Substitutions in a minibinder against a polyketide cyclase

The target is a polyketide cyclase from Gammaproteobacteria.

Target sequence: MIIEESIKVNSTPEHIFSLYKDVSNWKEWDKEVKASSLIGAFKNGSFGSVTPSKGPKSKIYLSEVEENKTFTAESKLPFCVMYFEHNLTAVDNAVLVTHRVKFKGPLRFIFGYLIGKPIKVGLPVTLKGLKYSAEK

Starting binder sequence: QNNYEAGFQLIISALAEKTGASEAVMREVVERFLARIKEAVENGLDVDDDDEFEAVIRKHFSELAAEKGIDPKKTDELLDAVDNF

Predicted starting complex, target first:
């Protein structure tokens, strides 16, 4: 179960990734985030939390971090894991930014259906906020 | 832990809204449903067989919802939407 969106951002991968690394300030560009934090460095194995604009606070785990290219945050649910993937691909004079949500596990279809529609609506909003902040 | 309760509450709230049941009633349905799914997986249910797994979901959720007086038409509409998503 996969939901994804992409946007072209006229900035550098380094600048865009600097916004990802600044976890406590994600609310400044991502309207889908009310609060967010990370314990320690922005690297594989770090734990943090995200409180979405609608919904409860969730613990996250950074399972993949490749500087200026990608990172993945995981959120564990009953019989399901959500993967929040972020990929930066250089394209001509810009960066193609892809945000992807994957649901894996026995209950992936139930979670995908129940919360997938709000996620589909939210991904473009998040990407527009990122673009605005990264291009100014 | 926090993510299990957060995910649990998210399911309960969404299912209650879609079926018209109270959150208290839906919490009982969901708790019993998850226990049945855990038991089925432990007893060899193939979670990678989408058709078999979806049938097991429909069976257990429909039975538990009916026991709590949730309208079977609402339950069927929900499960059909899940299957077609």
């Amino acid at each position: 179960m996969i939901i994804e969106e992409s946007i072209k951002v006229n900035s550098t991968p380094e600048h865009i990734f600097s916004l990802y690394k600044d976890v406590s300030n994600w609310k400044e560009w991502d309207k889908e985030v009310k609060a967010s934090s990370l314990i320690g460095a922005f690297k594989n194995g770090s734990f943090g939390s995200v409180t979405p604009s609608k919904g409860p606070k969730s613990k996250i785990y950074l399972s993949e971090v490749e500087e200026n290219k990608t990172f993945t945050a995981e959120s564990k649910l009953p019989f399901c894991v959500m993967y929040f993937e972020h990929n930066l691909t250089a394209v001509d004079n810009a960066v193609l930014v892809t945000h992807r949500v994957k649901f894996k596990g026995p209950l992936r279809f139930i979670f995908g259906y129940l919360i997938g529609k709000p996620i589909k609506v939210g991904l473009p909003v998040t990407l527009k906020g990122l673009k605005y902040s990264a291009e100014k | 832990q926090n993510n299990y309760e957060a995910g649990f509450q998210l399911i309960i709230s969404a299912l209650a809204e879609k079926t018209g049941a109270s959150e208290a009633v839906m919490r009982e349905v969901v708790e019993r449903f998850l226990a049945r799914i855990k038991e089925a997986v432990e007893n060899g249910l193939d979670v990678d067989d989408d058709d078999e797994f979806e049938a097991v979901i429909r069976k257990h959720f429909s039975e538990l919802a009916a026991e709590k007086g949730i309208d079977p038409k609402k339950t069927d509409e929900l499960l059909d939407a899940v299957d077609n998503f």

All structures and binding changes described here are computed predictions, and none has been checked by measurement.

Problem 1. L78, in the binder's fourth helix, rests against target Y113. What does L78E do to the starting design?

Solution. It is expected to hurt badly, and the starting design remains the current lead. The variant has no reliably modelled binding position. A charged glutamate is probably a poor replacement for a leucine that covers part of an aromatic ring.

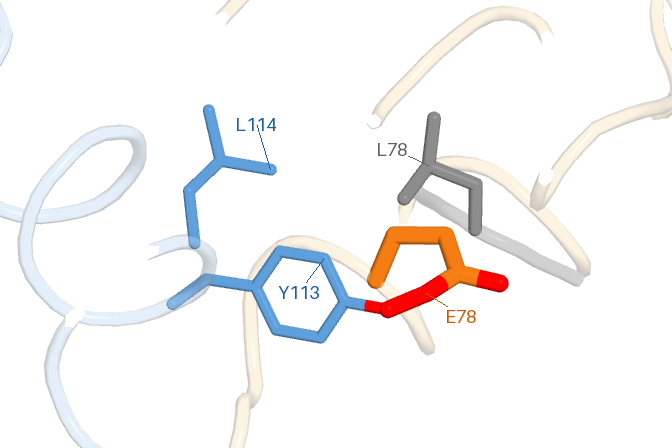
L78E beside target Y113 and L114, with the old side chain in gray, the new one in orange and target residues in blue. Here and below, any dashes link polar atoms that lie close in one sampled model; the text follows the consensus of the predictions, so the two can differ.

Problem 2. Binder D50, in the third helix, forms a salt bridge with target R108 and lies against target F109. How does D50Q fare?

Solution. Predicted binding is about the same, and the substitution is not kept. Glutamine gives up the salt bridge and only grazes F109, which suggests that this charge pair contributes little overall.

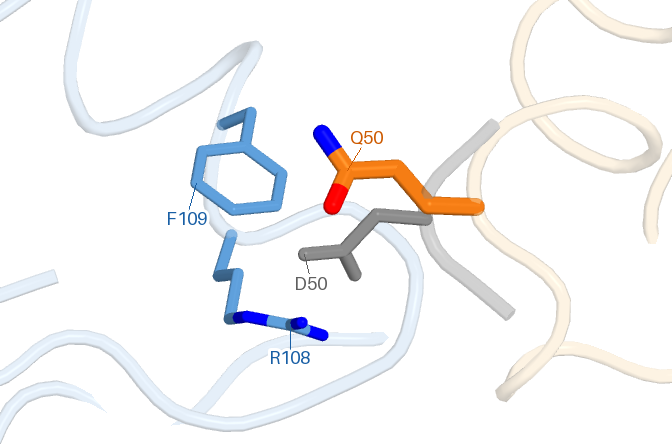
D50Q beside target R108 and F109.

Problem 3. Binder L10, in the first helix, touches target I115, while V82, in the fourth, meets target F109, I110 and Y113. What follows from L10Q/V82W?

Solution. The variant is less likely to bind, by the model, and is set aside. Its placement on the target is too uncertain to give contacts. Glutamine may weaken a hydrophobic contact, or tryptophan may crowd the target helix, but this step cannot separate the two.

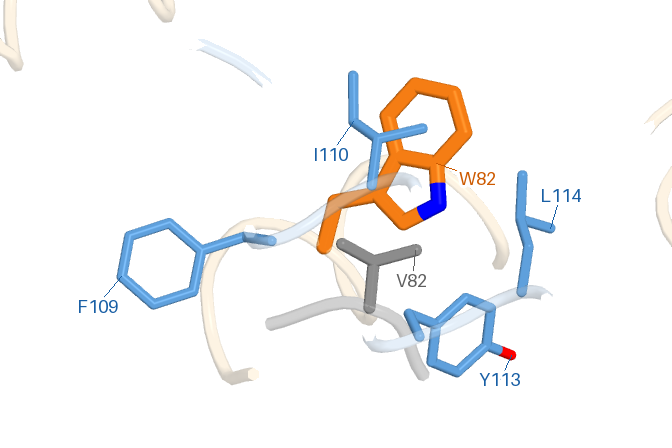
V82W with target F109, I110, Y113 and L114.

Problem 4. Q1, at the binder's N-terminus, has no lasting contact with the target. What is the effect of shortening it with Q1N?

Solution. This is expected to be a much stronger binder, and it becomes the current lead. N1 touches F47 on a target strand. Elsewhere, binder L10 gains target L114 and binder E54 gains target F109, while binder L15, K38 and V47 loosen their contacts. The shorter polar side chain may settle more easily against the strands, although these scattered shifts do not fully explain so large a gain.

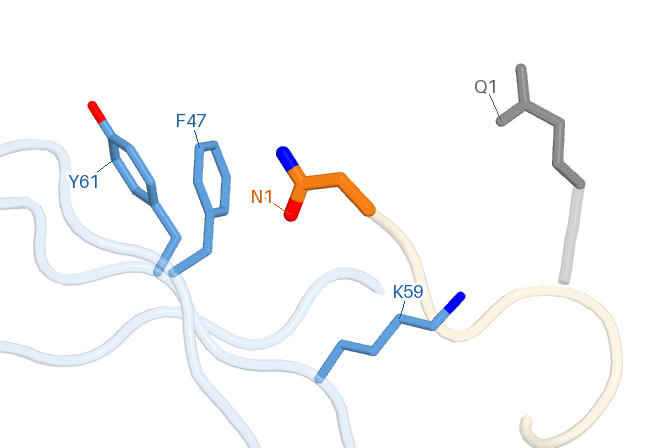
Q1N near target F47, K59 and Y61, with the old binder laid onto the new pose.

Problem 5. In the current lead, first-helix L15 just brushes target L114, and V82 touches target F109 and Y113. How does L15V/V82A compare?

Solution. The model finds little difference, so neither substitution is carried forward. V15 makes no consistent contact, and A82 retains only Y113. Binder K38 and V47 regain contacts as binder K18 and L34 lose some, so the changes may offset each other.

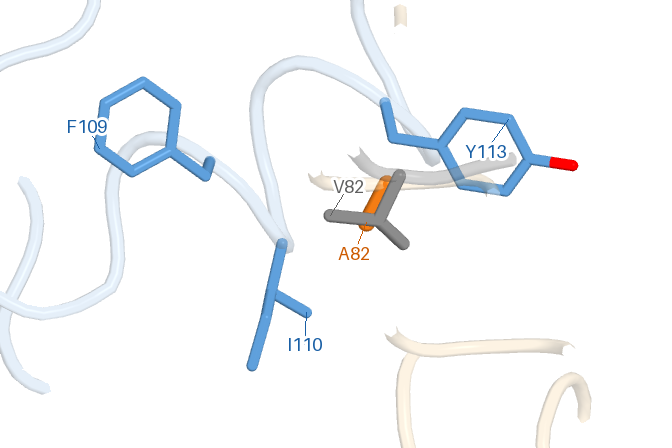
V82A with target F109, I110 and Y113.

Problem 6. With binder L15 still at the edge of target L114, what does L15V do alone?

Solution. It is expected neither to help nor to hurt, and the current lead stands. V15 falls short of the target. Binder N1 gains target I60, Y61 and a backbone hydrogen bond with K76, while binder K18 leaves target Y113 and L114. Leucine probably offers too little contact here for trimming it to matter.

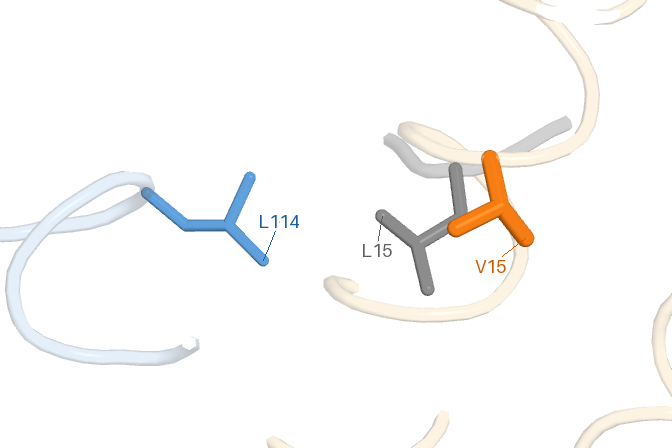
L15V beside target L114.

Problem 7. L15F puts an aromatic ring in place of the same binder leucine that skims target L114. What happens?

Solution. The variant is far more likely to bind, by the model, and becomes the current lead, carrying Q1N/L15F. F15 packs against target I110 and L114. Its ring plausibly reaches a hydrophobic patch that leucine and valine cannot cover. Binder N1 also moves from target F47 to I60, Y61 and the K76 backbone, but similar gains bring no benefit with L15V, which points to the ring as the cause.

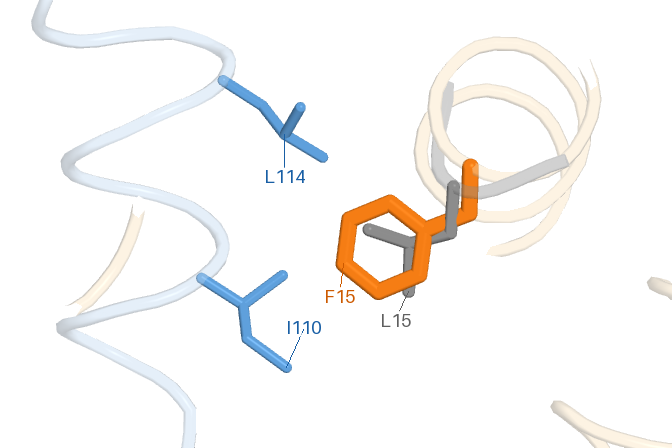
L15F beside target I110 and L114.

Problem 8. Binder K38, in the second helix, leans on F79 in a target loop. What does K38R do?

Solution. Expected binding is essentially unchanged, and lysine stays. Arginine also touches F79, so either long, positively charged side chain seems able to serve.

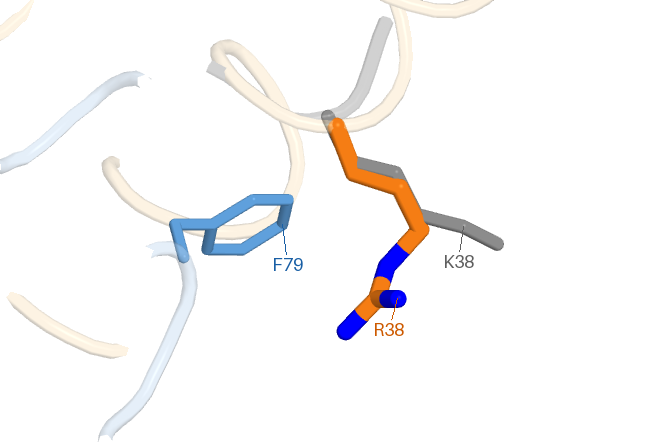
K38R beside target F79.

Problem 9. Binder N1 now touches target I60, Y61 and K76, and its backbone hydrogen-bonds to that of K76. How does N1L fare?

Solution. It is expected to give a weaker binder and is dropped. Leucine touches target F47 in place of all those partners. A larger, nonpolar side chain may fit less well along these target strands.

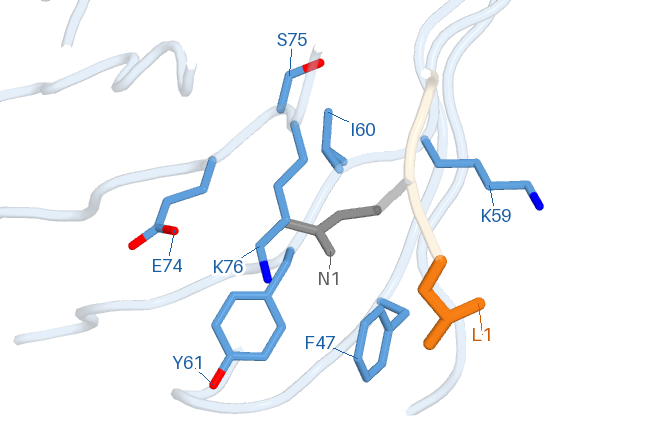
N1L among target residues including F47, I60, Y61 and K76.

Problem 10. Binder A81, in the fourth helix, sits against target Y113. What is the result of A81F?

Solution. The model makes this variant much less likely to bind, so alanine stays. F81 still touches Y113 and adds no new partner. The contacts alone do not explain the loss, though a space suited to a methyl group may be too tight for a ring.

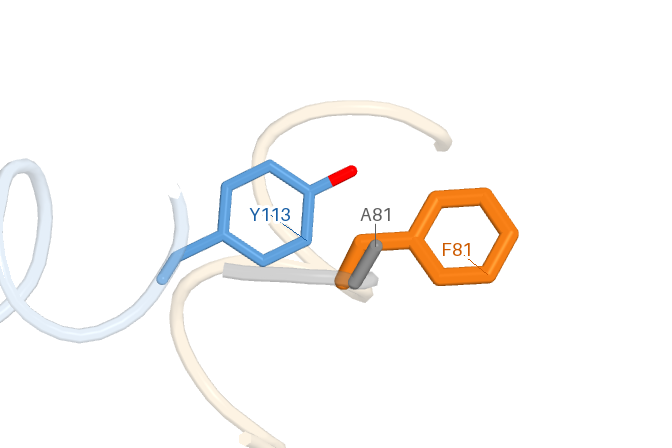
A81F beside target Y113.

Problem 11. Binder G7, in the first helix, lightly touches target L77, P78 and F111, and E54, in the third, lies on target F109. What does G7V/E54M do?

Solution. The pair is expected to hurt greatly and is not kept. V7 presses more closely on the same target residues, and M54 keeps F109. Binder N1, however, loses target I60, Y61 and its backbone bond with K76. Valine may wedge the binder's N-terminal end away, although methionine could share the blame.

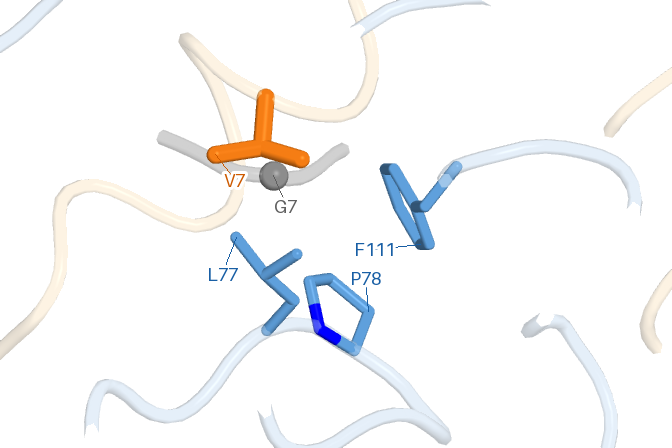
G7V with target L77, P78 and F111.

Problem 12. Binder K18, in the first helix, both touches and hydrogen-bonds to target Y113. How does K18M compare?

Solution. The variant is about as likely to bind, by the model, and K18 remains. Methionine keeps the contact with Y113 without the hydrogen bond, suggesting that the bond is dispensable.

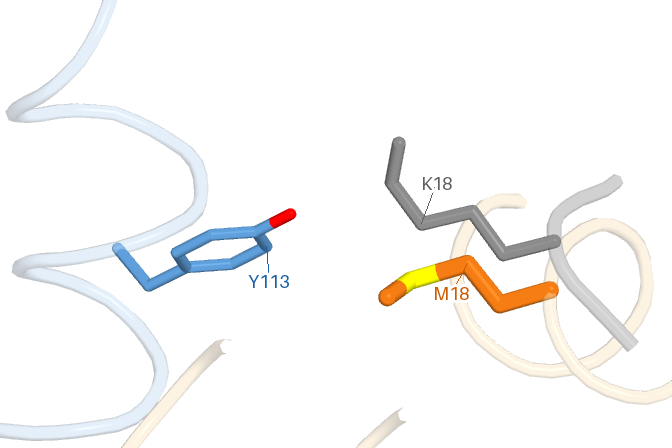
K18M beside target Y113.

Problem 13. Binder G7 sits just within reach of target L77, P78 and F111. What follows from G7D?

Solution. Aspartate is expected to hurt, and glycine stays. D7 packs against those nonpolar residues, while binder N1 loses the same contacts as with G7V/E54M. The shared pattern suggests that a side chain here displaces the N-terminus, and burying a charge may add to the cost.

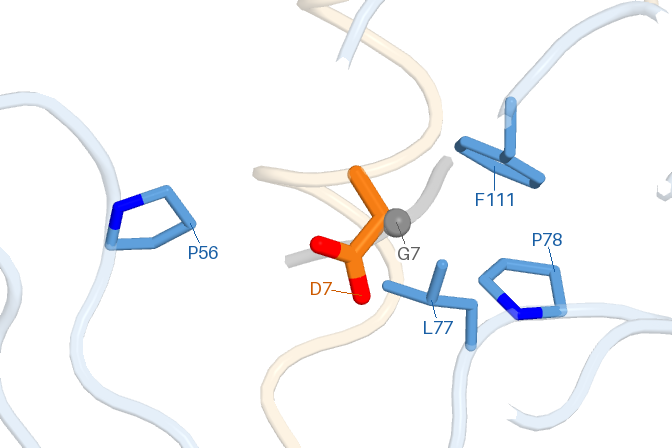
G7D with target P56, L77, P78 and F111.

Problem 14. In the binder's third helix, F53 touches target P106 and E54 touches target F109. What is the effect of F53T/E54K?

Solution. The pair is expected to help, and both substitutions join the current lead. T53 meets both P106 and F109, and K54 keeps F109. Binder I37, V47 and I57 gain target F79, G105 and L107 respectively, while binder L34 loses L107. A smaller residue at position 53 may let the binder sit closer, but the charge reversal at 54 could also contribute.

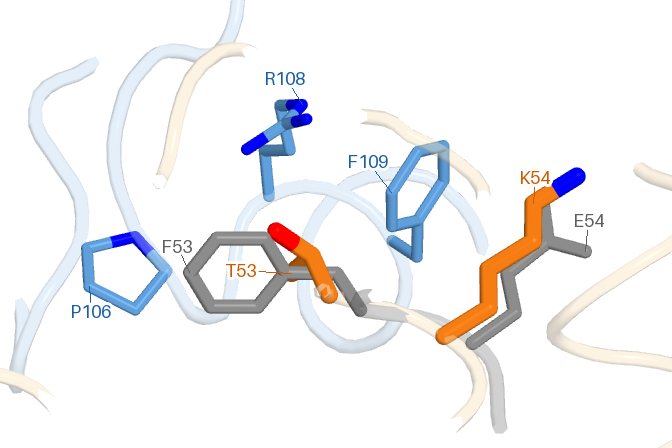
F53T/E54K with target P106, R108 and F109.

Problem 15. Binder L34, in the second helix, contacts target F79. What does L34I do?

Solution. Modelled binding hardly moves, and leucine is retained. Isoleucine also contacts F79, so the branching of this hydrophobic side chain appears unimportant.

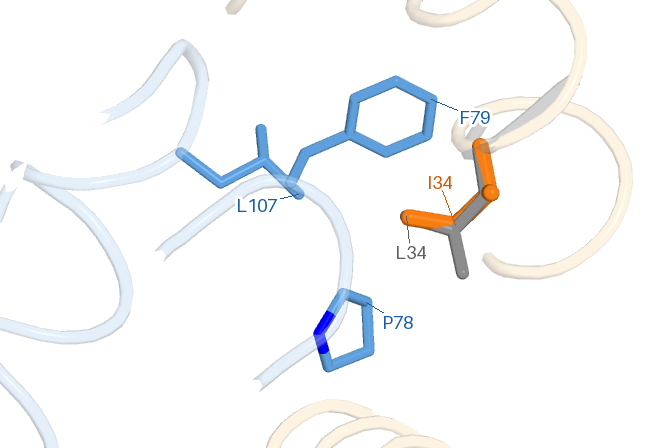
L34I with target P78, F79 and L107.

Problem 16. Binder N1 still lies against target I60, Y61 and K76, with a backbone bond to K76. How does N1S fare?

Solution. It is expected to bind about equally well, and asparagine stays. Serine touches target F47, K59 and I60 without that bond. Since asparagine and serine do well where glutamine and leucine do worse, a short polar side chain may matter more than any particular contact.

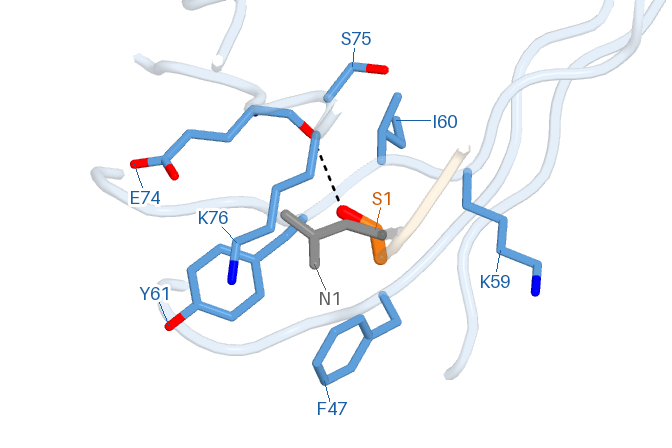
N1S among target residues including F47, K59, I60, Y61 and K76.

Problem 17. Binder T53 touches target P106 and F109. What happens when T53V replaces its hydroxyl with a methyl group?

Solution. The change is predicted to be neutral, so threonine remains. Valine keeps both contacts, which suggests that their shared compact shape matters more than the hydroxyl.

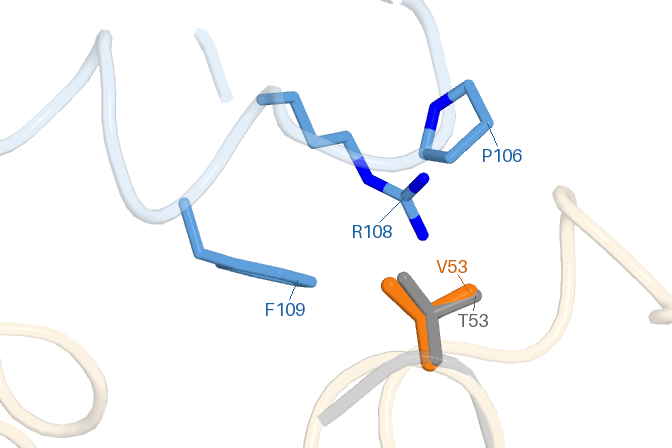
T53V with target P106, R108 and F109.

The best design overall carries Q1N/L15F/F53T/E54K. It is expected to be a much stronger binder than the starting design, and its interface is modelled with confidence.

Final binder sequence: NNNYEAGFQLIISAFAEKTGASEAVMREVVERFLARIKEAVENGLDVDDDDETKAVIRKHFSELAAEKGIDPKKTDELLDAVDNF

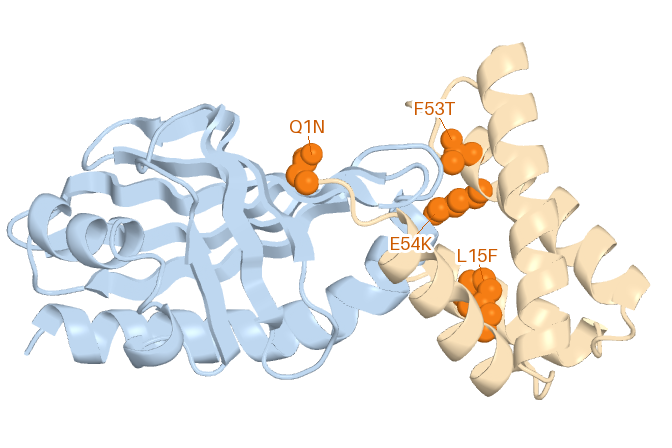
The whole final complex, with the target in pale blue, the binder in pale orange and side chains that differ from the start as orange spheres.

The predictions favor a binder that covers the target's hydrophobic helical stretch from F109 to I115. Binder L10, I11, A14, F15, F33, I57, A81, V82 and F85 supply much of that cover, with phenylalanine preferred over leucine or valine at position 15. Binder L34, I37 and K38 meet target F79, while binder N1 and N3 hydrogen-bond to the target strands around K76. Position 1 does best with a short polar residue. Near target P106 and F109, the model favors a compact threonine or valine at binder position 53, tested only alongside lysine at 54.

The predictions argue against replacing binder G7 with a larger or charged residue, putting a bulky ring at A81 or placing an acid at L78, and they also disfavor L10Q/V82W as a pair. The binder's D50 salt bridge and K18 hydrogen bond can each be lost at little predicted cost, so this target appears to reward close fit and hydrophobic cover more than those polar links.